The target is a carrier domain-containing protein from Sphaerobacteraceae.

Target sequence, which may be one domain of the protein: MTVDGAVKGPIREWLMANATGGRPVSDDQPLIRDGLLTSLMVVELVMFLEQQFGVVIDDMDVSEENFASIQAIAELVDRKRA

Starting antibody Fv, with VH and VL each numbered sequentially: VH: QVQLQESGPGLVAPSQSLSITCTVSGFSLTRFTMNWVRQPPGKGLEWLGMIKRSGSTSYNSALKSRLSISKDNSKSQVFLKMNSLHTDDTARYYCARQLGGHLRYWGQGTTLTVSS VL: DIVLTQSPASLSASVGETVTITCRASGNIGSVLAWYQQKQGKSPQLLVYSASILEDGVPSRFSGSGSGTQYSLKINSLQPEDFGSYYCQHGDKSTWTFGGGTKLEIK

Here is the predicted structure of the unmutated complex.
């Protein structure tokens, strides 16, 4: 499923600023398995996603599957916006 | 460092009300859902309820009529209120910080004894 | 509401043995299950989350497994510090529950 680039862009920028020190991150790169996205960082990212996209992300939406990659996070956001 | 500390009255008479405070440090209550769990002496863990980052609450259905959870984000405090106490409410009461579907950080707990 | 049934309720074992504790859910919980250890007089401590993911700092002799309604915690080569009580836990957006607990005692 193709996800709007307007959703992925801000997510990528956040990750570059907060997780990778400015290094590029591909859409399908494993974030949790590769150690780029820690549990504490997910909490900060959830706050960012809610504010940036006007969505509500419940604690139970916070899963390894939903936060595995930029693609997965963007799909989660799209589901919450629908 | 993340710390959670419960404080409460220790001993309360039946039919009265309980108020227990969880004071947190090392994180903001605007970022984490908090849970209350109790443990009667020699028995297992019983979930009481939660207060989400937004302030919305959910409760154990068996106890919901007697429970109220609130917080003050600026004071870093979460409050548990329980009315109409019975001796069966004697337990150690814990607050715990939620992450996803589990509780990563727990306070040391505070003991409540309900006795005449 | 989901009910978690732990077995056994109590277990005696010797240092060096391998033990398995089970947690059965009354309905499919999608691997949203955590395991906690509680030593006597202490707060519970997270061991495993999402059924199989070890919390940081937990020794690798602990492992969680299972799916659907059947879950297990395995402790290989028991150490003296492993004796205590163990609880499984499941939760959703509104309701959380714990299993009844398993007391692991030294033989």
């Amino acid at each position: 499923m193709t996800v709007d680039g307007a959703v992925k862009g801000p997510i990528r920028e956040w990750l570059m600023a907060n997780a990778t020190g400015g290094r590029p991150v591909s859409d399908d790169q494993p974030l949790i398995r590769d150690g780029l996205l820690t549990s504490l960082m997910v909490v900060e990212l959830v706050m960012f996603l809610e504010q940036q996209f006007g969505v509500v992300i419940d604690d139970m939406d916070v899963s390894e599957e939903n936060f595995a990659s930029i693609q997965a996070i963007a799909e989660l956001v799209d589901r919450k916006r629908a | 460092q993340v710390q959670l500390q419960e404080s409460g009255p220790g001993l309360v008479a039946p039919s009265q009300s309980l108020s227990i405070t969880c004071t947190v440090s090392g994180f903001s209550l605007t970022r984490f859902t908090m849970n209350w769990v109790r443990q009667p002496p020699g028995k297992g863990l019983e979930w009481l309820g939660m207060i989400k980052r937004s302030g919305s609450t959910s409760y154990n259905s068996a106890l919901k009529s007697r429970l109220s959870i609130s917080k003050d984000n600026s004071k870093s405090q979460v409050f548990l209120k329980m009315n109409s106490l019975h001796t069966d409410d004697t337990a150690r009461y814990y607050c715990a910080r939620q992450l996803g579907g589990h509780l990563r950080y727990w306070g040391q707990g505070t003991t409540l004894t309900v006795s005449s | 509401d989901i009910v978690l049934t732990q077995s056994p309720a109590s277990l005696s074992a010797s240092v060096g043995e391998t033990v398995t504790i089970t947690c059965r859910a009354s309905g499919n919980i999608g691997s949203v299950l955590a395991w906690y250890q509680q030593k006597q007089g202490k707060s519970p401590q997270l061991l495993v989350y999402s059924a199989s993911i070890l919390e940081d700092g937990v020794p690798s002799r602990f492992s969680g497994s299972g799916s659907g309604t059947q879950y297990s915690l395995k402790i290989n080569s028991l150490q003296p510090e492993d004796f205590g009580s163990y609880y499984c836990q499941h939760g959703d957006k509104s309701t959380w529950t714990f299993g009844g607990g398993t007391k692991l005692e030294i033989k």

All structures and outcomes described here were computed by a model, and none was measured in an experiment.

The first mutant carried W96I in VL CDR-L3 and ranked lower than the starting design. The model could not place the antibody reliably on the target with either Trp96 or Ile96, so there were no contacts to compare. Exchanging a broad indole ring for a smaller branched side chain can leave a gap where VL meets VH, although nothing here established that as the cause. The starting design remained the incumbent, the best design so far.

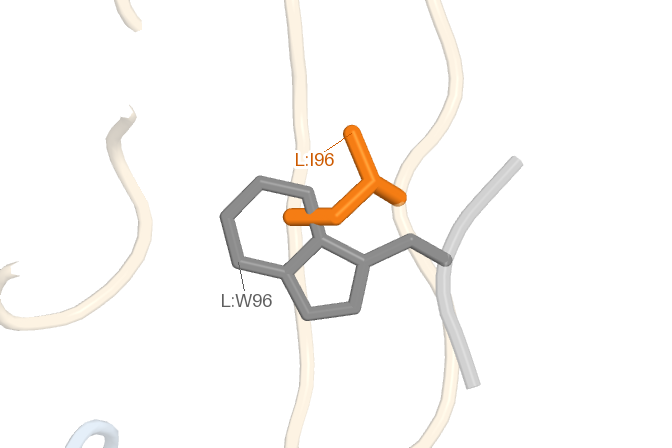
VL W96I, with no target residue near enough to draw, in the close-up scheme of gray for the old side chain, orange for the new one and blue for the target. The close-ups each come from a single predicted structure, whose polar contacts are dashed; some don't hold up in repeat predictions, and the text doesn't count them.

Pairing T30I in VH CDR-H1 with Q98K in VH CDR-H3 was computed to be unfavorable. The first replacement traded a hydroxyl for a larger hydrocarbon group, and the second put a positive charge where a neutral amide had been. The binding arrangement was uncertain both before and after, so neither could be tied to an interaction with the target. Both were dropped.

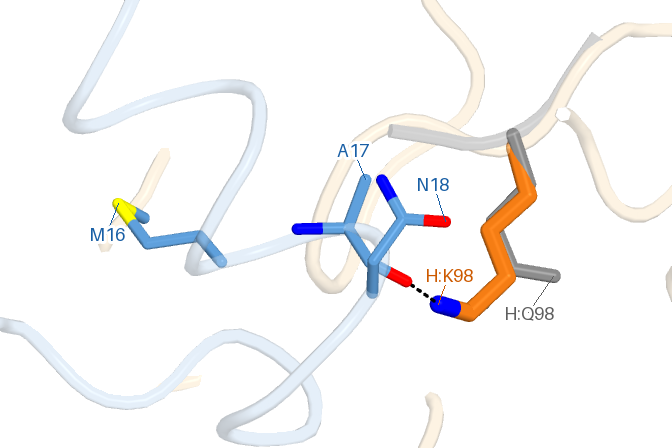
VH Q98K near target Met16, Ala17 and Asn18, with the old binder laid onto the new pose.

With I53M in VL CDR-L2, the antibody came out behind the starting design in the prediction. Methionine is hydrophobic like isoleucine, but it is unbranched and more flexible. Neither version settled into a trustworthy pose, leaving the result without a structural explanation, and VL Ile53 stayed.

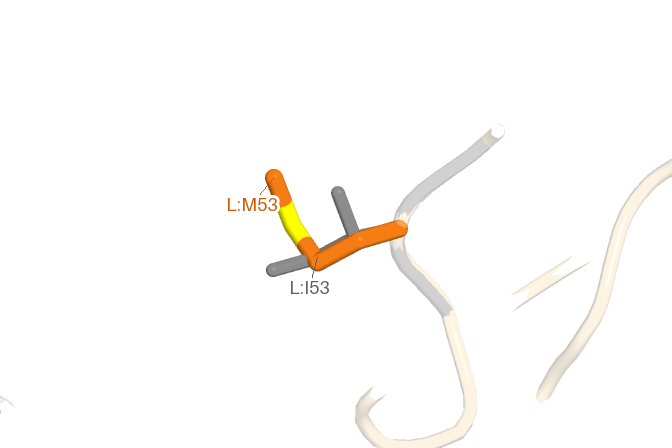
VL I53M, with the old binder laid onto the new pose and no target residue close enough to appear.

The next mutant combined K93D and S94T in VL CDR-L3 and was expected to be a far stronger binder. The model now found a credible pose, in which VL Asp93 packed against Met60 in a helix of the target, while VL Thr94 made no consistent contact.

Position 93 had gone from long and positive to short and negative, and position 94 had gained a methyl group. Either could have changed how the loop sat against the target. Contact between an aspartate and a methionine hardly accounted for so large a gain, and the credit could not be divided between the replacements. This mutant became the incumbent, carrying both forward.

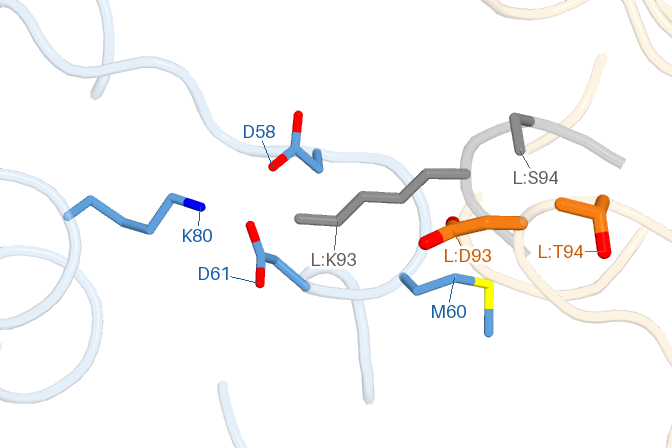
VL K93D and S94T, drawn with target Asp58, Met60, Asp61 and Lys80.

D93M, at one of the same VL positions, was predicted to be strongly deleterious. VL Asp93 had rested against target Met60, whereas with Met93 the antibody no longer had a reliable placement. Two methionines might seem a natural hydrophobic pair, but a nearby nonpolar partner was evidently not enough. Because this replacement was made alone, it showed that position 93 mattered in this design, perhaps through the short, polar aspartate's effect on loop shape. Asp93 was retained.

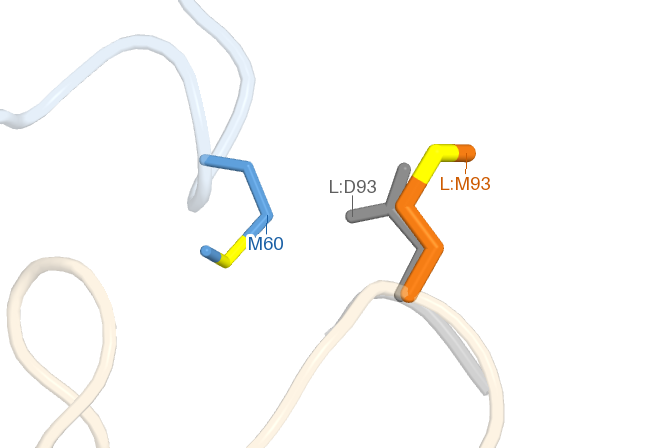
VL D93M beside target Met60, with the mutant laid onto the earlier design's pose.

A mutant bearing T33I in VH CDR-H1 and S52W in VL CDR-L2 ranked far lower than the incumbent. VH Thr33 had formed a hydrogen bond with target Asp59, and VL Ser52 had formed one with Arg33 in a target loop. The replacements took away both hydroxyls, and the pose became uncertain. Isoleucine has no side-chain group to offer a carboxylate, and tryptophan needs much more room than serine. Either mismatch could have been responsible, and neither replacement was kept.

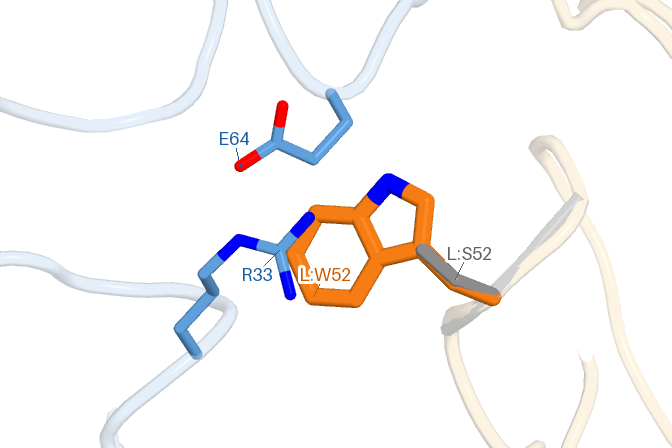
VL S52W near target Arg33 and Glu64, with the mutant superimposed on the earlier design's pose.

Three replacements came next, F32A in VH CDR-H1, L99I in VH CDR-H3 and I53L in VL CDR-L2, and together they were computed to be highly unfavorable. In the incumbent, VH Phe32 lay against target Val43, and VH Leu99 covered Ser39 and Val43 on the same helix. VL Ile53 nestled against target Ile32, Arg33 and Glu64.

The mutant yielded no dependable pose. Alanine removed an entire aromatic ring, while the leucine and isoleucine exchanges preserved size but moved the branch point. Poorer packing was a reasonable inference, though it could not be assigned to a particular position. The incumbent stood.

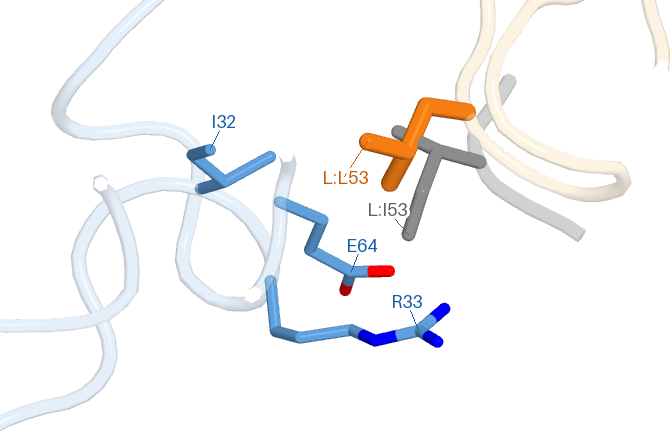
VL I53L with target Ile32, Arg33 and Glu64.

On its own, S52D in VL CDR-L2 came out ahead in the prediction. The hydrogen bond from VL Ser52 to target Arg33 gave way to a salt bridge from Asp52 to the same residue. Aspartate is still short, and its carboxylate complements the positive guanidinium group of arginine. That pairing plausibly supplied the gain in this design, although an exposed salt bridge competes with water and its value can depend on its surroundings. The mutant took over as the incumbent.

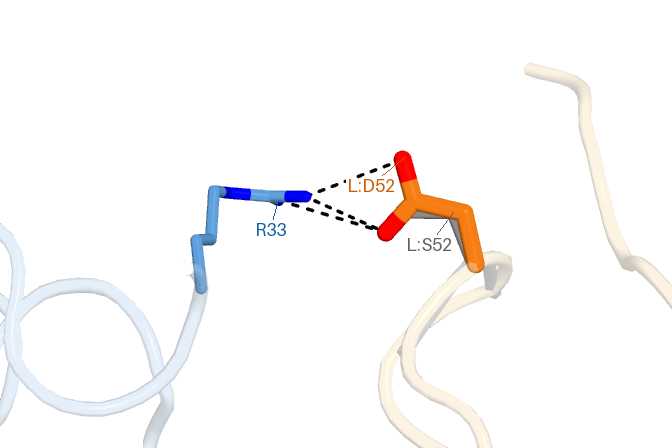
VL S52D and target Arg33.

Combining M34V in VH CDR-H1 with the reversal D52S in VL gave a design expected to be a much weaker binder. VH Met34 had no persistent contact with the target, VL Asp52 had held the salt bridge to target Arg33, and the mutant could not be positioned with confidence.

Serine at VL position 52 had supported a pose earlier, so losing the charge seemed an incomplete explanation. The methionine at this VH position usually points into the domain and supports CDR-H1, and a shorter valine may have disturbed that support. Both replacements were discarded.

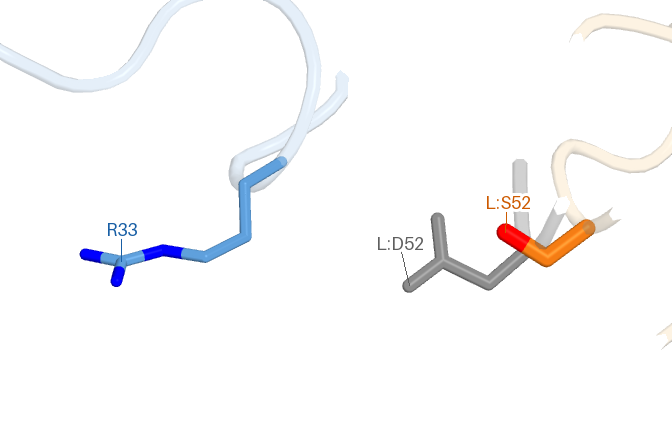
VL D52S shown with target Arg33.

The set of F32Y in VH CDR-H1, R53Y in VH CDR-H2 and V32I in VL CDR-L1 fell far behind the incumbent in the prediction. VH Arg53 had made a salt bridge with target Glu50 and a hydrogen bond to the backbone of target Ile57. VH Phe32 had packed against target Val43, and VL Val32 had only grazed target Met60.

No convincing pose survived. Tyrosine lacks the charge and flexible reach that let arginine join a helix side chain to a loop backbone, which made R53Y a natural suspect. The added hydroxyl at VH position 32 and the extra carbon at VL position 32 could also have contributed. None of the replacements was adopted.

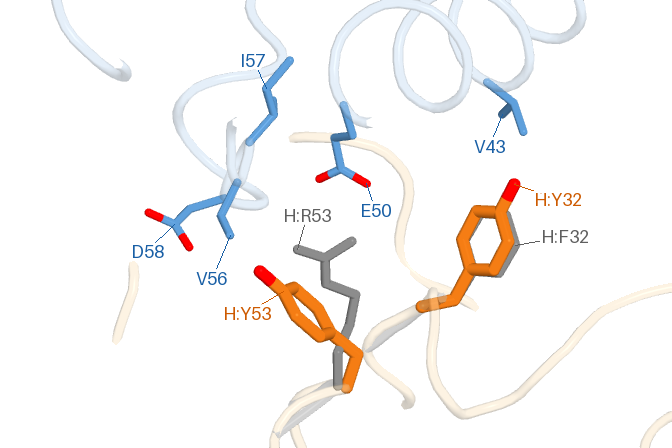
VH R53Y and F32Y near target Val43, Glu50 and Ile57, with the mutant laid onto the earlier design's pose.

S50K in VL CDR-L2 was predicted to be severely deleterious. VL Ser50 had just brushed target Glu64, so a lysine might have been expected to find a charge partner there. Instead, the model lost its hold on the pose. Lysine may have been too long for the space, or may have been partly buried without reaching the carboxylate, but the contacts did not settle the matter. Serine stayed.

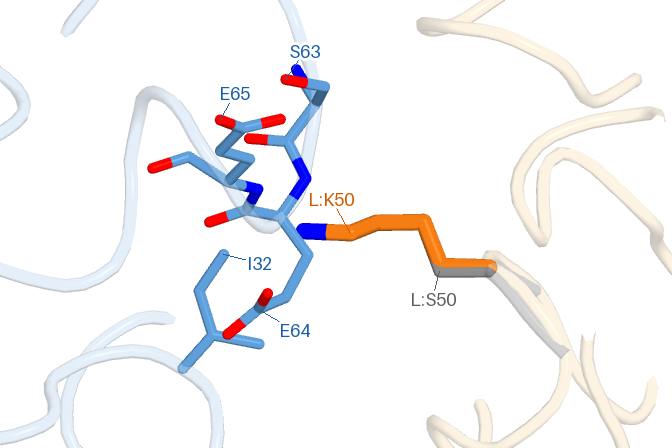
VL S50K among target Ile32, Ser63, Glu64 and Glu65, with the mutant overlaid on the earlier design's pose.

Another mutant joined VH R53Y and L99S with VL D52W, and it ranked much lower. The incumbent had used VH Arg53 to engage target Glu50 and the Ile57 backbone, VH Leu99 to pack on target Ser39 and Val43, and VL Asp52 to pair with target Arg33. The replacements removed both charges and shrank the hydrophobic leucine to a small polar residue, after which no reliable complex emerged. With several parts of the interface altered at once, the result said little about any one of them. The incumbent was unchanged.

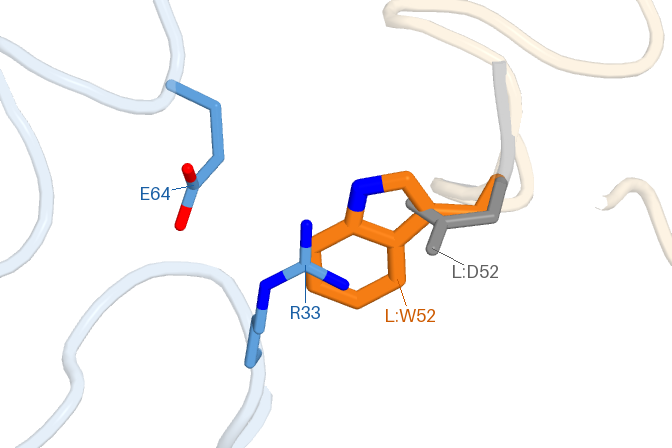
VL D52W near target Arg33 and Glu64, with the mutant placed on the earlier design's pose.

In VH, F32Y together with R53K was computed to be very unfavorable. This time a pose remained to be inspected. VH Tyr32 packed against target Val43 as phenylalanine had, and VH Lys53 kept the hydrogen bond to the target's Ile57 backbone, but the salt bridge to target Glu50 was gone.

Arginine spreads its hydrogen-bond donors over a broad, flat group that can serve separate partners, whereas lysine ends in a single compact ammonium group. The result suggested that positive charge alone was insufficient here, although a cost from the tyrosine hydroxyl could not be excluded. VH Phe32 and Arg53 were both retained.

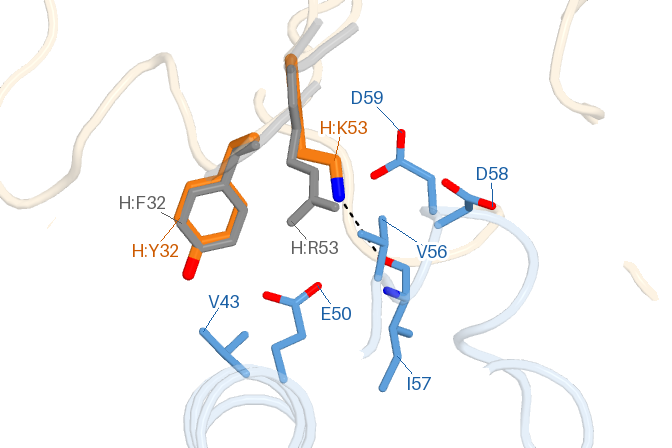
VH R53K and F32Y with target Val43, Glu50, Ile57 and Asp59.

H102Q and R104Q in VH CDR-H3, accompanied by D92T in VL CDR-L3, were predicted to be beneficial. VH Arg104 had made only glancing contact with target Ser39, and Gln104 formed a hydrogen bond to it. VH position 102 had no lasting target contact as either histidine or glutamine, and VL position 92 stayed at the fringe of target Met60. Elsewhere, VL Asp93 stopped packing against Met60.

A neutral amide suits a serine partner because it can both donate and accept hydrogen bonds. The new bond was the most visible candidate for the gain, but R104Q was not tested alone. The ranking also rose despite the lost Asp93 contact, suggesting that this packing was not essential. The mutant became the incumbent with all three replacements.

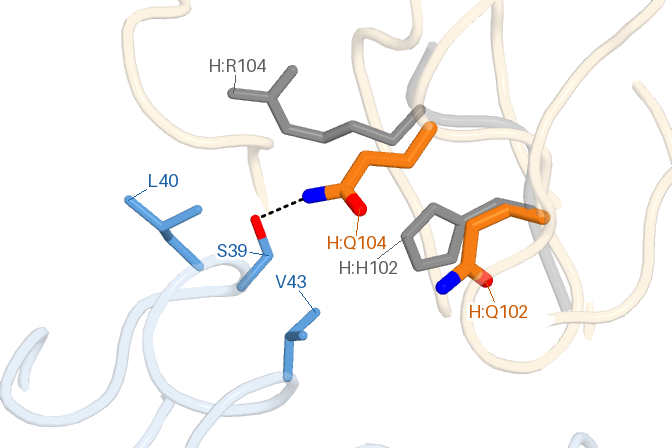
VH R104Q and H102Q with target Ser39, Leu40 and Val43.

Made alone in this new background, VL D52S was predicted to be roughly neutral. The salt bridge to target Arg33 reverted to a hydrogen bond from VL Ser52. A small polar partner for the arginine thus appeared sufficient here, and the earlier advantage of aspartate seemed to depend on context. This also cast more suspicion on VH M34V in the earlier pairing, though the backgrounds differed. With nothing gained, the incumbent kept Asp52.

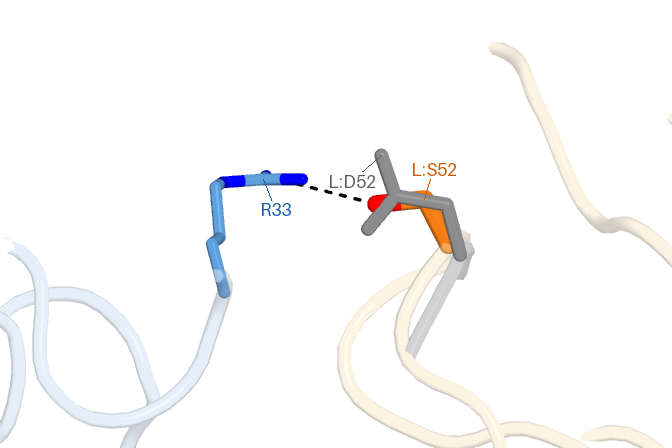
VL D52S next to target Arg33.

The mutant with VH R53Q and VL D52K was expected to be a far weaker binder. VH Gln53 lost the interactions with target Glu50 and the Ile57 backbone and only skimmed target Asp59. VL Lys52 placed a positive charge close to target Arg33, where there had been a salt bridge, and the neighboring VL Ile53 ceased to pack against that arginine. Lost attraction at one site and repulsion at the other probably both contributed, in unknown proportions. Neither replacement went forward.

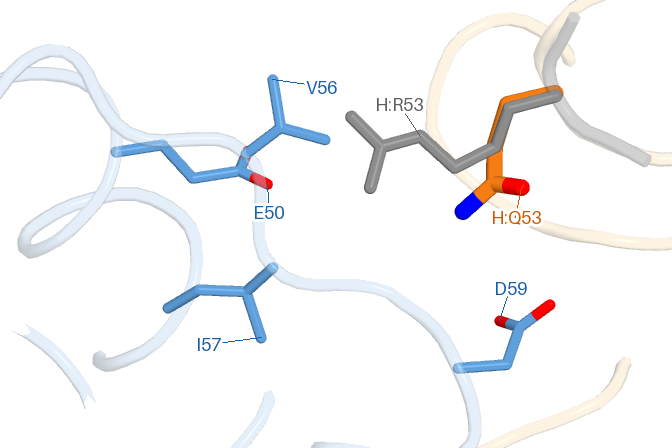
VH R53Q with target Glu50, Val56, Ile57 and Asp59.

VH L99I, combined with the VL framework replacement Y49K and with VL D52E, came out far behind in the prediction. VH Ile99 still packed against target Ser39 but no longer against Val43. VL Tyr49 had lightly touched target Ile32, and Lys49 lightly touched Ser39 instead. VL Glu52 kept the negative charge yet made no steady contact, perhaps because its extra length misplaced the carboxylate relative to target Arg33.

The changes spread further. VL Ile53 lost its packing on target Arg33, VL Glu55 its hydrogen bond to target Ser39, and VL Asp56 its packing on target Thr38. VH Arg31 gained a salt bridge to target Glu44, while VL Asp93 came up against the like-charged target Asp58. This pattern suggested that the antibody had shifted on the target, though no single replacement could be blamed. The incumbent held.

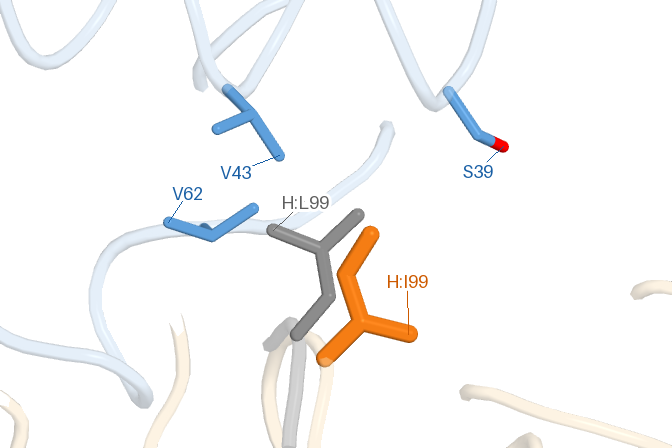
VH L99I with target Ser39, Val43 and Val62.

The best design overall carried VH H102Q and R104Q with VL S52D, D92T, K93D and S94T. It ranked far higher than the start, and its interface was predicted with confidence.

Final sequences: VH: QVQLQESGPGLVAPSQSLSITCTVSGFSLTRFTMNWVRQPPGKGLEWLGMIKRSGSTSYNSALKSRLSISKDNSKSQVFLKMNSLHTDDTARYYCARQLGGQLQYWGQGTTLTVSS VL: DIVLTQSPASLSASVGETVTITCRASGNIGSVLAWYQQKQGKSPQLLVYSADILEDGVPSRFSGSGSGTQYSLKINSLQPEDFGSYYCQHGTDTTWTFGGGTKLEIK

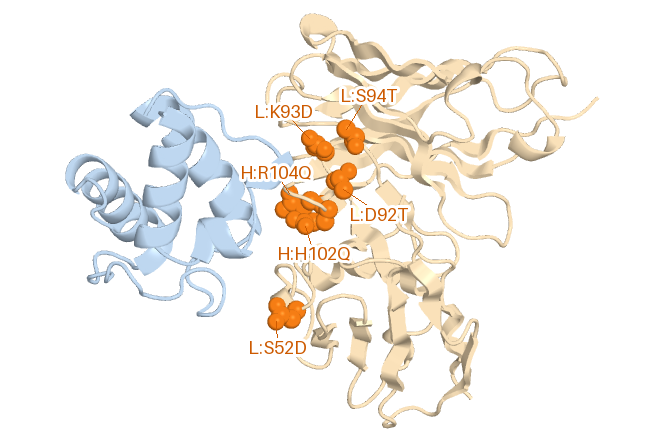
The whole final complex, with the target in pale blue, the binder in pale orange and the side chains that differ from the start as orange spheres.

The predictions favored a binder that combined hydrophobic packing on one target helix with well-placed polar partners around it. VH Phe32 and Leu99 covered target Val43, with Leu99 also reaching Ser39, and VH Arg31 lay against target Met47. Target Ser39 drew hydrogen bonds from VH Gln104, VL Glu55 and VL Asp56, and Asp56 also bonded to its backbone and packed on target Thr38. Amide and carboxylate side chains suited that spot.

Toward the target's acidic residues, the model favored arginine at VH position 53, spanning Glu50 and the Ile57 backbone, and a small hydroxyl at VH position 33 for Asp59, against which VH Gln98 also packed. At target Arg33, it favored a short polar residue at VL position 52, either aspartate or serine, beside VL Ile53 packed against target Ile32, Arg33 and Glu64. In CDR-L3, VL Asp93 and Thr94 accompanied the arrival of a stable pose, although neither held a steady contact in the final complex.

The clearest things to avoid, because they were tested alone, were lysine at VL position 50 and methionine at VL position 93. Evidence from combined replacements also argued against bulky, long or positive residues at VL position 52, against replacing VH Arg53, and against trimming or reshaping the side chains over target Val43. Across this interface, the predictions favored side chains with the right length and shape as well as the right charge or hydrophobicity.